# Nanobody design against a Flavobacteriaceae STAS/SEC14 domain-containing protein

Target, a STAS/SEC14 domain-containing protein from Flavobacteriaceae: MSKKVDLEFGSVEFYDSFAVGVINEGVDLKSCENKYLLNTFENEYKNKPFGFISNRIHSYSVDPTVYKETSELKNLVAIAVVMSNPVQRLSVEIEKLFFDKPFEYFMDLEEAKNWIKTRVQ

Starting nanobody (numbered sequentially along the chain): QVQLQESGGGLVQAGGSLRLSCAASGTILTNVFMGWYRQAPGKEREFVATIFGEDRTFYADSVKGRFTISRDNAKNTVYLQMNSLKPEDTAVYYCAVLFYDGGNKFYWGQGTQVTVSS

Structure prediction before any mutation:
């Protein structure tokens, strides 16, 4: 089962144990946007363990320092990033440095979903 | 808007050392990632080391313990001290600055060749 929630800066599709986010073209994702995203996760999952998949089909920026706040959400157990272009790896590798839990990148959404499921108990 | 100039590359025997420098011109760069990537012929550009702010340093596993990144904010310059060099370190080394505003934009230097002979 899944449901989709629209945000001003993107959308999130919620599955039983993971969420898939798509951020809009041209967004600059900073602390304010990240806090809103985290609140949306908390409303849906409460204290249930879950993973997050960032599906990067649009070009946007993320301030990697927001991942410190993201790491504080206890029931978010892993992040996967689905890249649409191999060049995105160069910046995603820096993002990985800021998240204290499992963080991996993929070129394929289904591989990311499978990986996230192995991380969620 | 930002220009990067690398120096310090060259030929060195295995086990030797080199020190790369990257001077940034233009705006004073604070709270950005500055670092080094490298590209061997026929391979993809790969991460080597980065420094954020004054003291947060990160390294690829292949260079940990051998390479040290540092910066001089007053000179807008980042350095890569490369010790215990191996033939597999042979590559063009690129200085990079990553701005995480406006699309996570990379600025690249022209590259400097490092060649490690066995």
């Amino acid at each position: 089962m899944s449901k989709k929630v629209d945000l001003e800066f993107g959308s999130v599709e919620f599955y039983d144990s993971f969420a898939v986010g798509v951020i809009n073209e041209g967004v600059d994702l900073k602390s304010c946007e990240n806090k809103y995203l985290l609140n949306t996760f908390e409303n849906e999952y409460k204290n249930k363990p879950f993973g997050f998949i960032s599906n990067r089909i649009h070009s946007y920026s993320v301030d990697p320092t927001v991942y410190k706040e993201t790491s504080e959400l206890k029931n978010l157990v892993a992040i996967a990033v689905v890249m649409s272009n191999p060049v995105q790896r160069l910046s995603v590798e820096i993002e990985k440095l800021f998240f204290d839990k499992p963080f991996e990148y993929f070129m394929d959404l289904e591989e990311a979903k499978n990986w996230i499921k192995t991380r969620v108990q | 808007q930002v220009q990067l100039q690398e120096s310090g590359g060259g030929l060195v025997q295995a086990g030797g050392s080199l020190r790369l420098s990257c001077a940034a011109s233009g705006t004073i760069l604070t709270n950005v990632f500055m670092g080094w990537y490298r590209q061997a012929p026929g391979k993809e550009r790969e991460f080597v080391a980065t420094i954020f702010g004054e003291d947060r340093t990160f390294y690829a596993d292949s260079v940990k313990g051998r390479f040290t990144i540092s910066r001089d904010n007053a000179k807008n310059t980042v350095y890569l001290q490369m010790n215990s060099l191996k033939p597999e370190d042979t590559a063009v080394y690129y200085c990079a600055v990553l701005f995480y505003d406006g699309g996570n934009k990379f600025y690249w230097g022209q590259g400097t060749q490092v060649t490690v002979s066995s």

Nothing here was measured; all structures and effects on binding are computed predictions.

## The helical face of the target

Our model estimated that the binder mutation F106Y diminished binding. In CDR3, Phe106 had packed against target Leu90 and Ser91, whereas the mutant could not be placed with confidence. The added hydroxyl may have been hard to accommodate beside the nonpolar leucine. The starting design remained the current lead.

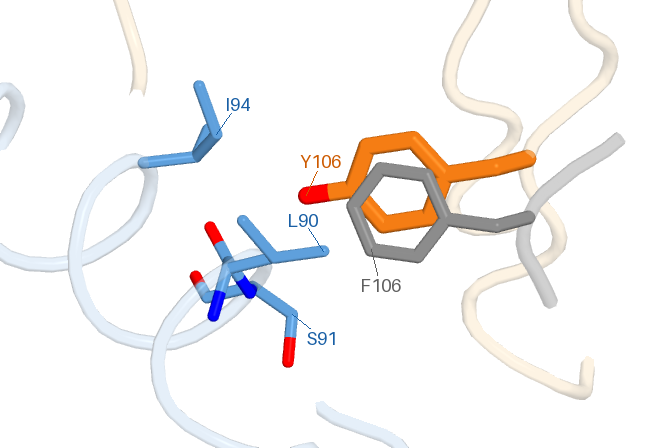
F106Y near target Leu90, Ser91 and Ile94, with the old side chain in gray, the new one in orange and target residues in blue. In every panel, a dashed line is a polar contact in that particular model; some don't hold up in repeat predictions, and the text doesn't count them.

Following F52L and F58W in CDR2, the complex showed essentially unchanged predicted binding. Leu52 gave up the contacts that Phe52 had made with target Thr65 and Phe98, while the larger Trp58 kept target Leu97 and also reached target Phe98. A loss and a gain may have cancelled, or neither may have mattered much. Both mutations were dropped.

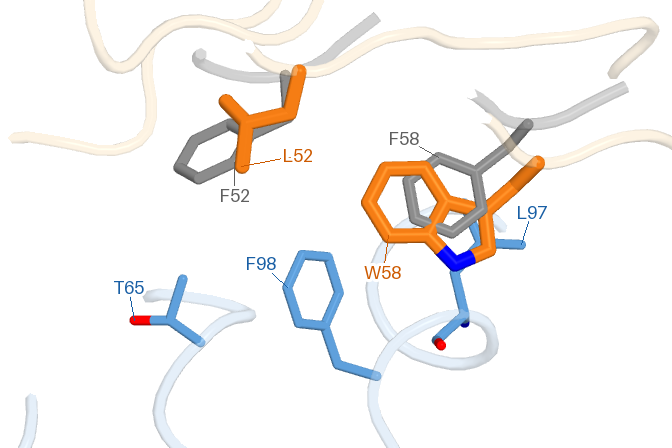
F52L and F58W with target Thr65, Leu97 and Phe98.

For F58Y with L98F, the computed binding call was an improvement over the current lead. Tyr58 added target Phe98 to the existing Leu97 contact. In CDR3, the new Phe98 met target Ser91 and Ile94 as leucine had, perhaps filling the space better. Binder Phe47 also gained a contact with target Glu93, although binder Arg56 came close to the like-charged target Lys68. Neither mutation could be credited alone, and both were carried forward.

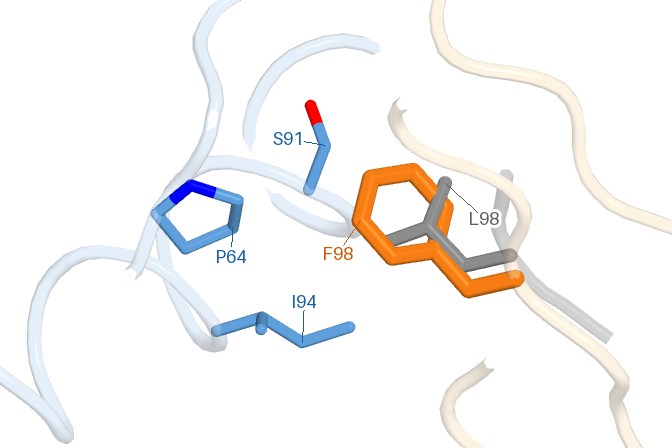
L98F with target Pro64, Ser91 and Ile94.

The F98Y mutant's predicted grip on the target was no tighter or looser than before. Its ring still rested on target Ser91 and Ile94, and binder Asn104 gained a hydrogen bond to the backbone of target Tyr60. The hydroxyl appeared to be tolerated without adding anything, so phenylalanine stayed.

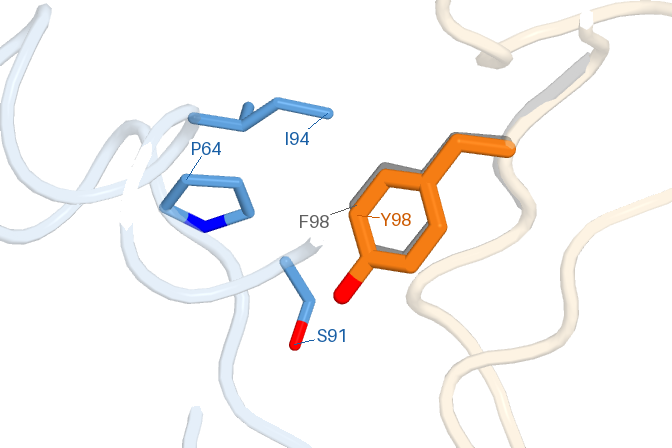
F98Y with target Pro64, Ser91 and Ile94.

When F33L and F106L were introduced together, the predicted verdict for binding was impairment. In the current lead, Phe33 of CDR1 lay against target Ile94 and Phe98, and binder Phe106 covered target Leu90, Ser91 and Ile94. The mutant had no reliable placement. Leucine is hydrophobic but lacks a ring's broad, flat face, which may have mattered at either position or both. The pair was discarded.

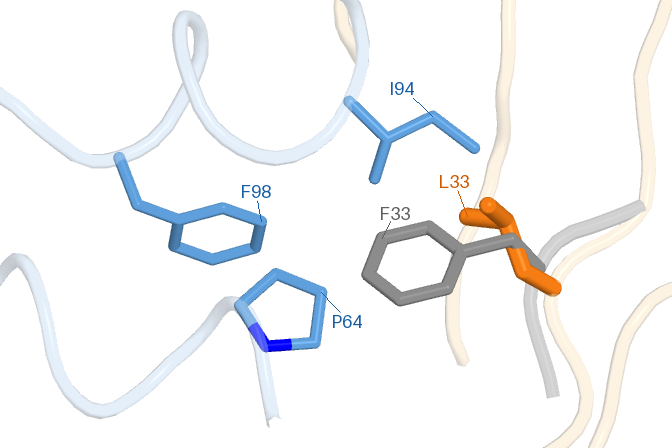
F33L with target Pro64, Ile94 and Phe98, the mutant superimposed on the earlier design's pose.

## CDR3 and neighbouring positions

The modelled interface after N104V was plausibly less stable. Asn104 of CDR3 had sat against target Ser61, and with valine the binding mode became uncertain. Valine cannot hydrogen-bond through its side chain and branches close to the backbone, and either feature might suit this polar loop poorly. Asparagine was retained.

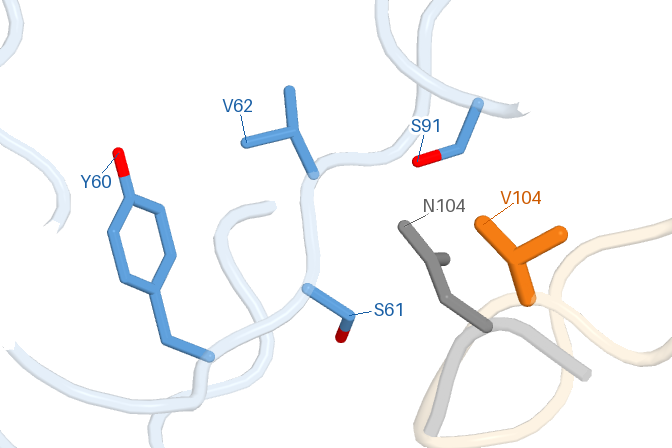
N104V with target Tyr60, Ser61, Val62 and Ser91.

Our model estimated that Y100F with G102H left binding about the same. Binder Phe100 packed on target Asp63 and Pro64 just as tyrosine had, and His102, like glycine, only grazed target Asp28. Binder Phe47 lost its contact with target Glu93. The tyrosine hydroxyl seemed dispensable in this pairing, and neither mutation was adopted.

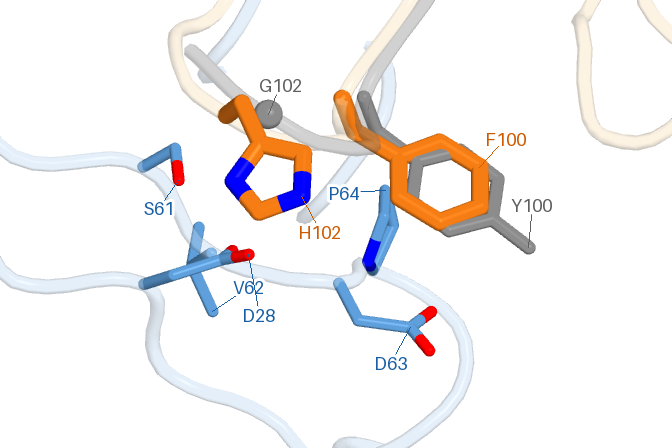
Y100F and G102H with target Asp28 and Ser61 to Pro64.

Following F98G, the complex showed severely impaired predicted binding, and its pose could not be settled. Glycine removed the ring that had lain on target Ser91 and Ile94, probably leaving a cavity and loosening the base of CDR3. Leucine, phenylalanine and tyrosine had all supplied bulk here. The current lead was unchanged.

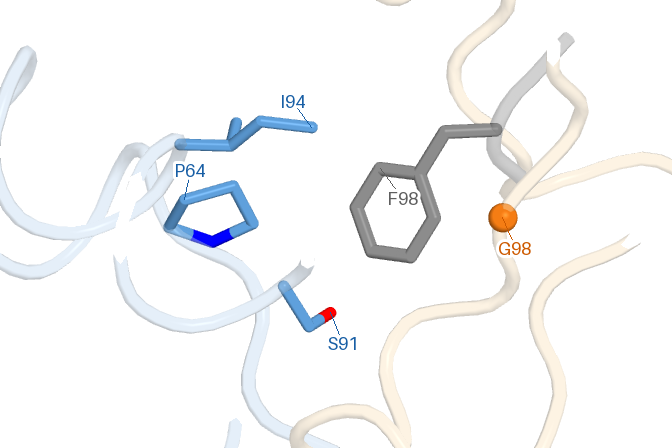
F98G with target Pro64, Ser91 and Ile94.

For N104T, the computed call was weaker binding than the current lead. The asparagine had contacted target Ser61, but the threonine mutant gave no dependable pose and was set aside. Since threonine is polar, polarity alone was evidently not enough. It shares valine's branched shape, which suggested that asparagine's reach or backbone preferences mattered.

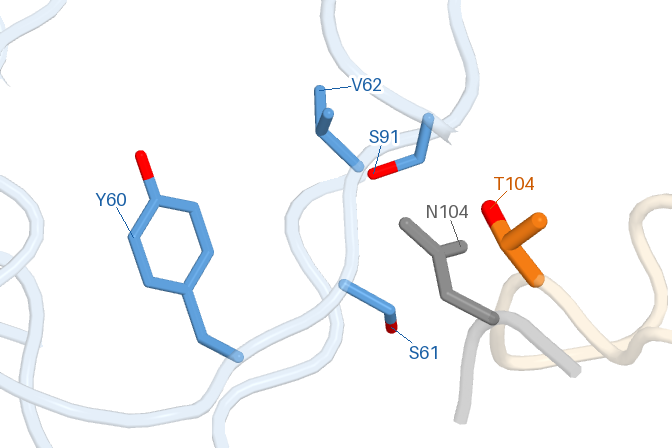
N104T with target Tyr60, Ser61, Val62 and Ser91.

The Y58S mutant's predicted hold on the target was about as tight as before. Serine kept target Leu97 but lost target Phe98, which binder Phe52 picked up, and binder Tyr100 gained packing and a hydrogen bond with target Asp28. Meanwhile, binder Glu44 lost its salt bridge to target Arg89, binder Phe47 left target Leu97, and binder Phe98 left target Ser91. A ring at position 58 thus looked optional, though Tyr58 stayed.

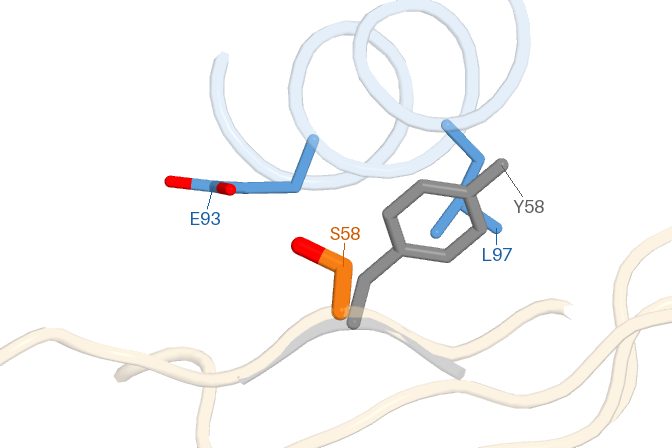
Y58S with target Glu93 and Leu97, the old binder superimposed on the new pose.

With F106P introduced, the predicted verdict was a large impairment. The ring that had covered target Leu90, Ser91 and Ile94 was gone, and no trustworthy pose emerged. Proline offers much less surface, restricts the backbone and lacks an amide hydrogen, so it may also have distorted CDR3. Phe106 was kept.

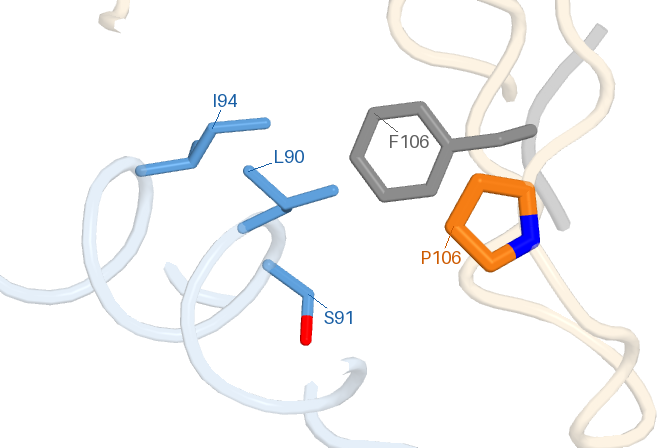
F106P with target Leu90, Ser91 and Ile94.

The predicted interface after Y100W was plausibly more stable. Tyrosine had packed on target Asp63 and Pro64, and tryptophan extended this to target Lys30 and Val62, with a backbone hydrogen bond to target Ser61. The backbone of binder Gly102 also bonded to target Asp28. The larger indole appeared able to span both target loops, and this mutant became the current lead.

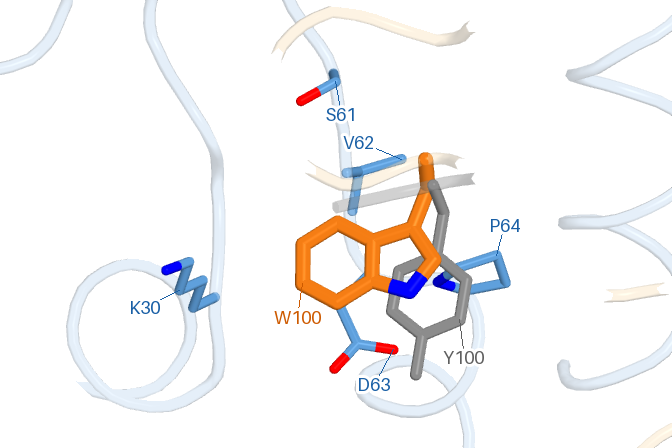
Y100W with target Lys30 and Ser61 to Pro64.

## CDR1 and CDR2

Our model estimated that V32D in CDR1 boosted binding. Neither valine nor aspartate made a lasting contact with the target. Elsewhere, binder Trp100 gained packing on target Asp28, and binder Asp101 no longer lay close to that like charge. An indirect effect on CDR3 was possible, but the contacts at position 32 did not explain the gain. Asp32 was carried forward.

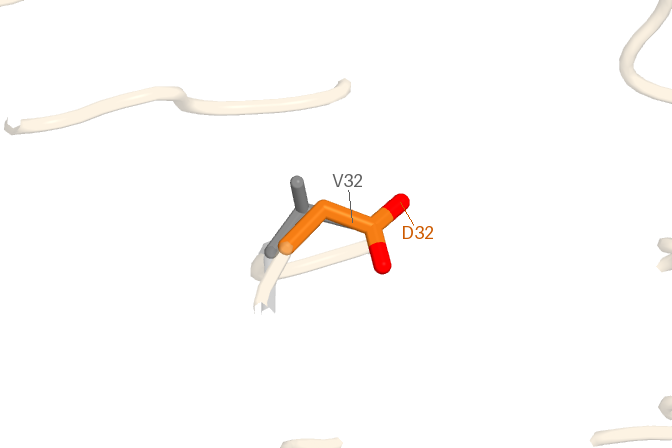
V32D, with no target residue close enough to be drawn.

Following F52N and R56V, the complex showed impaired predicted binding. Binder Phe52 had packed on target Thr65, and binder Arg56 had sat near the similarly positive target Lys68. Neither replacement kept a steady contact. Any relief of charge repulsion was apparently too small to offset the cost of the pair, which was not kept.

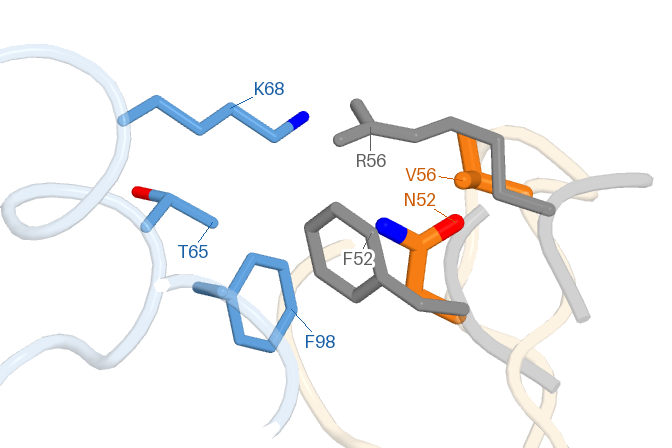
F52N and R56V with target Thr65, Lys68 and Phe98.

For F52N alone, the computed call was again weaker binding, so this mutation was enough to cause a loss. The contact with target Thr65 disappeared, binder Trp100 left target Asp28, and binder Asp101 moved back near that aspartate. Leucine had also lost Thr65 without a net penalty, though alongside F58W, so hydrophobic character may have mattered more than that particular contact. Phe52 stayed.

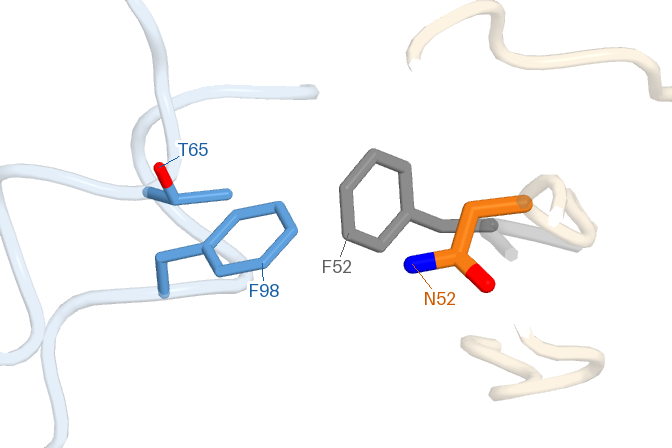
F52N with target Thr65 and Phe98.

## The target loop around Asp28 and the interface rim

The G102S mutant's modelled grip was much the same as before. Serine lost the backbone hydrogen bond that glycine had made to target Asp28, while binder Asn104 gained one to the backbone of target Tyr60. Together with the earlier histidine mutant, this suggested a fairly tolerant position. Glycine was retained.

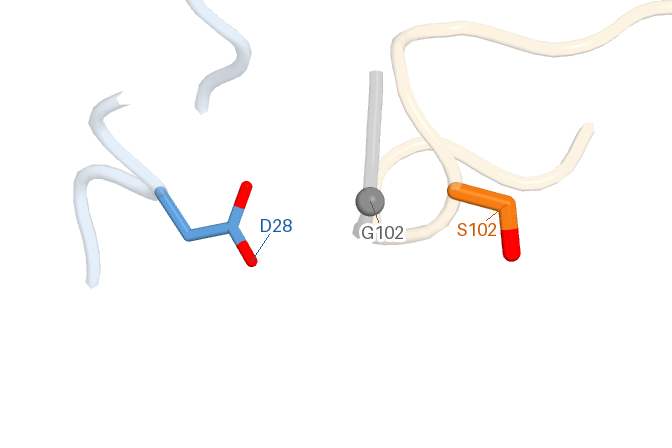
G102S with target Asp28.

When W100F was introduced, the predicted verdict was a severe impairment. Phenylalanine still met target Asp63 and Pro64, but lost tryptophan's packing on target Asp28, Lys30 and Val62 and the backbone hydrogen bond to target Ser61. Like tyrosine, the single ring covered only part of the site, which supported the idea that the indole's breadth mattered. Trp100 remained.

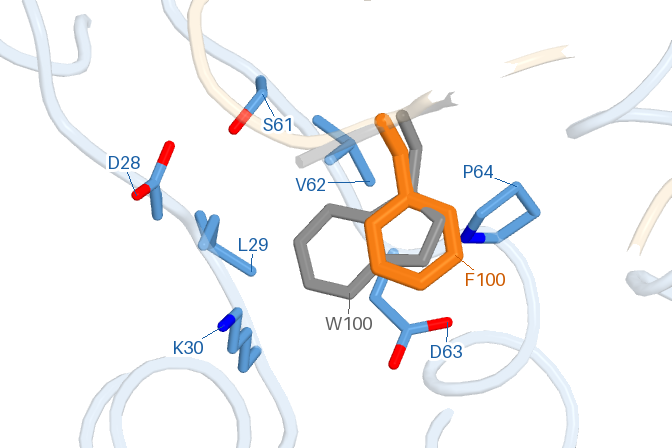
W100F with target Asp28 to Lys30 and Ser61 to Pro64.

The computed interface after N31T and R56V was plausibly more stable. Binder position 31 had no steady target contact before or after. Val56 had none either, but it removed the positive charge beside target Lys68, and binder Asn104 gained a hydrogen bond to the backbone of target Tyr60. Reduced repulsion was a reasonable explanation, although neither mutation was tested alone. Both entered the current lead.

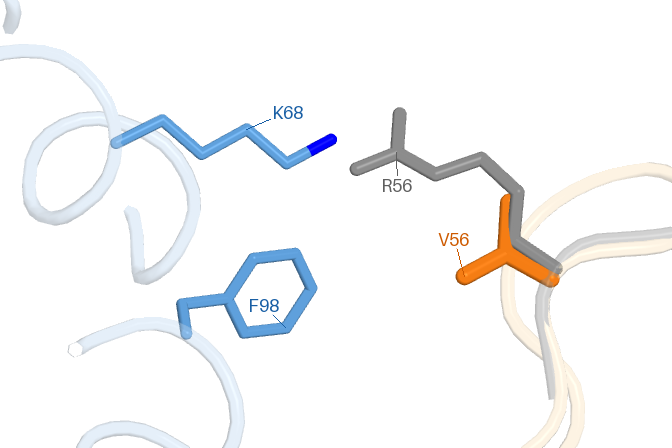
R56V with target Lys68 and Phe98.

Our model estimated that F99R in CDR3 strengthened binding. Neither side chain made a steady target contact, but neighbouring Asp101 formed a salt bridge with target Lys30, while also returning close to target Asp28. Binder Trp100 lost its packing on Asp28, and binder Asn104 lost its bond to target Tyr60 and its packing on target Ser91. Arginine may have acted through the loop's shape or charge, but these mixed changes left the cause unclear. The mutation was kept.

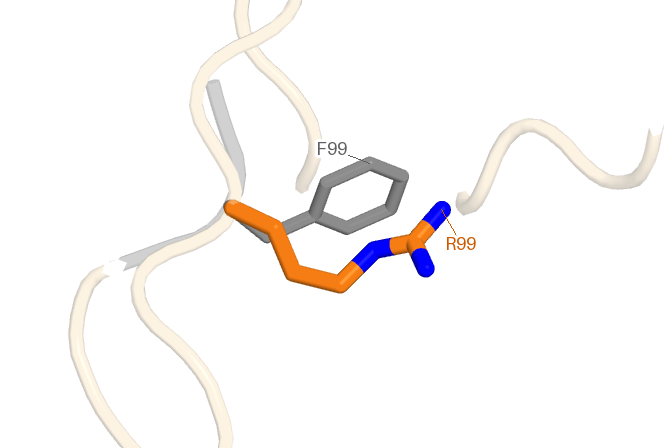
F99R, with no target residue close enough to be drawn.

## The whole complex

The best design carried N31T, V32D, R56V, F58Y, L98F, F99R and Y100W. It was predicted to bind far better than the starting nanobody, with a confidently modelled interface.

Final sequence: QVQLQESGGGLVQAGGSLRLSCAASGTILTTDFMGWYRQAPGKEREFVATIFGEDVTYYADSVKGRFTISRDNAKNTVYLQMNSLKPEDTAVYYCAVFRWDGGNKFYWGQGTQVTVSS

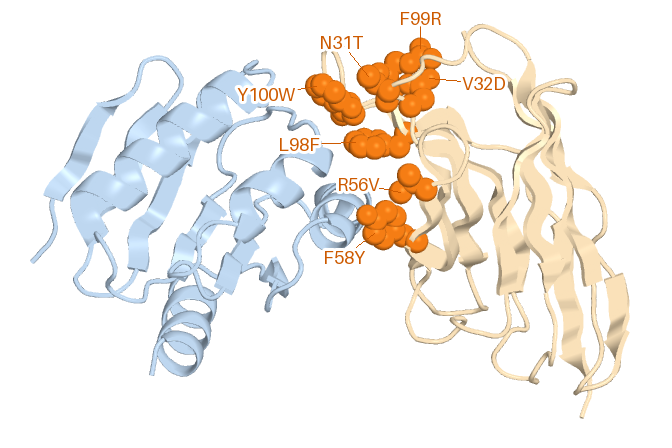
The final complex, with the target in pale blue, the binder in pale orange and side chains that differ from the start as orange spheres.

## What this target wants from a binder

The predictions favored aromatic cover for the helical patch formed by target Leu90, Ser91, Ile94, Leu97 and Phe98. Binder position 106 did best as phenylalanine, while binder position 98 accepted phenylalanine or tyrosine. Binder Phe33 also served this patch, though it was never changed alone, and position 58 tolerated even serine. Framework Tyr37, Phe47 and Trp108 added packing, and binder Glu44 paired with target Arg89, but none of these was mutated.

At the target loops, the predictions favored tryptophan at binder position 100, spanning target Lys30 and Val62 to Pro64, and asparagine at position 104 beside target Ser61. Nearby, they favored a hydrophobic residue at binder position 52, where phenylalanine met target Thr65. Support was more tentative for an uncharged position 56 near target Lys68, introduced together with Thr31. Binder Asp32 and Arg99 each helped without a steady target contact, so their benefit may be specific to this nanobody.

In the binder, the predictions argued against glycine at 98, tyrosine or proline at 106, leucines at both 33 and 106, valine or threonine at 104, asparagine at 52, and shrinking Trp100 to a single ring.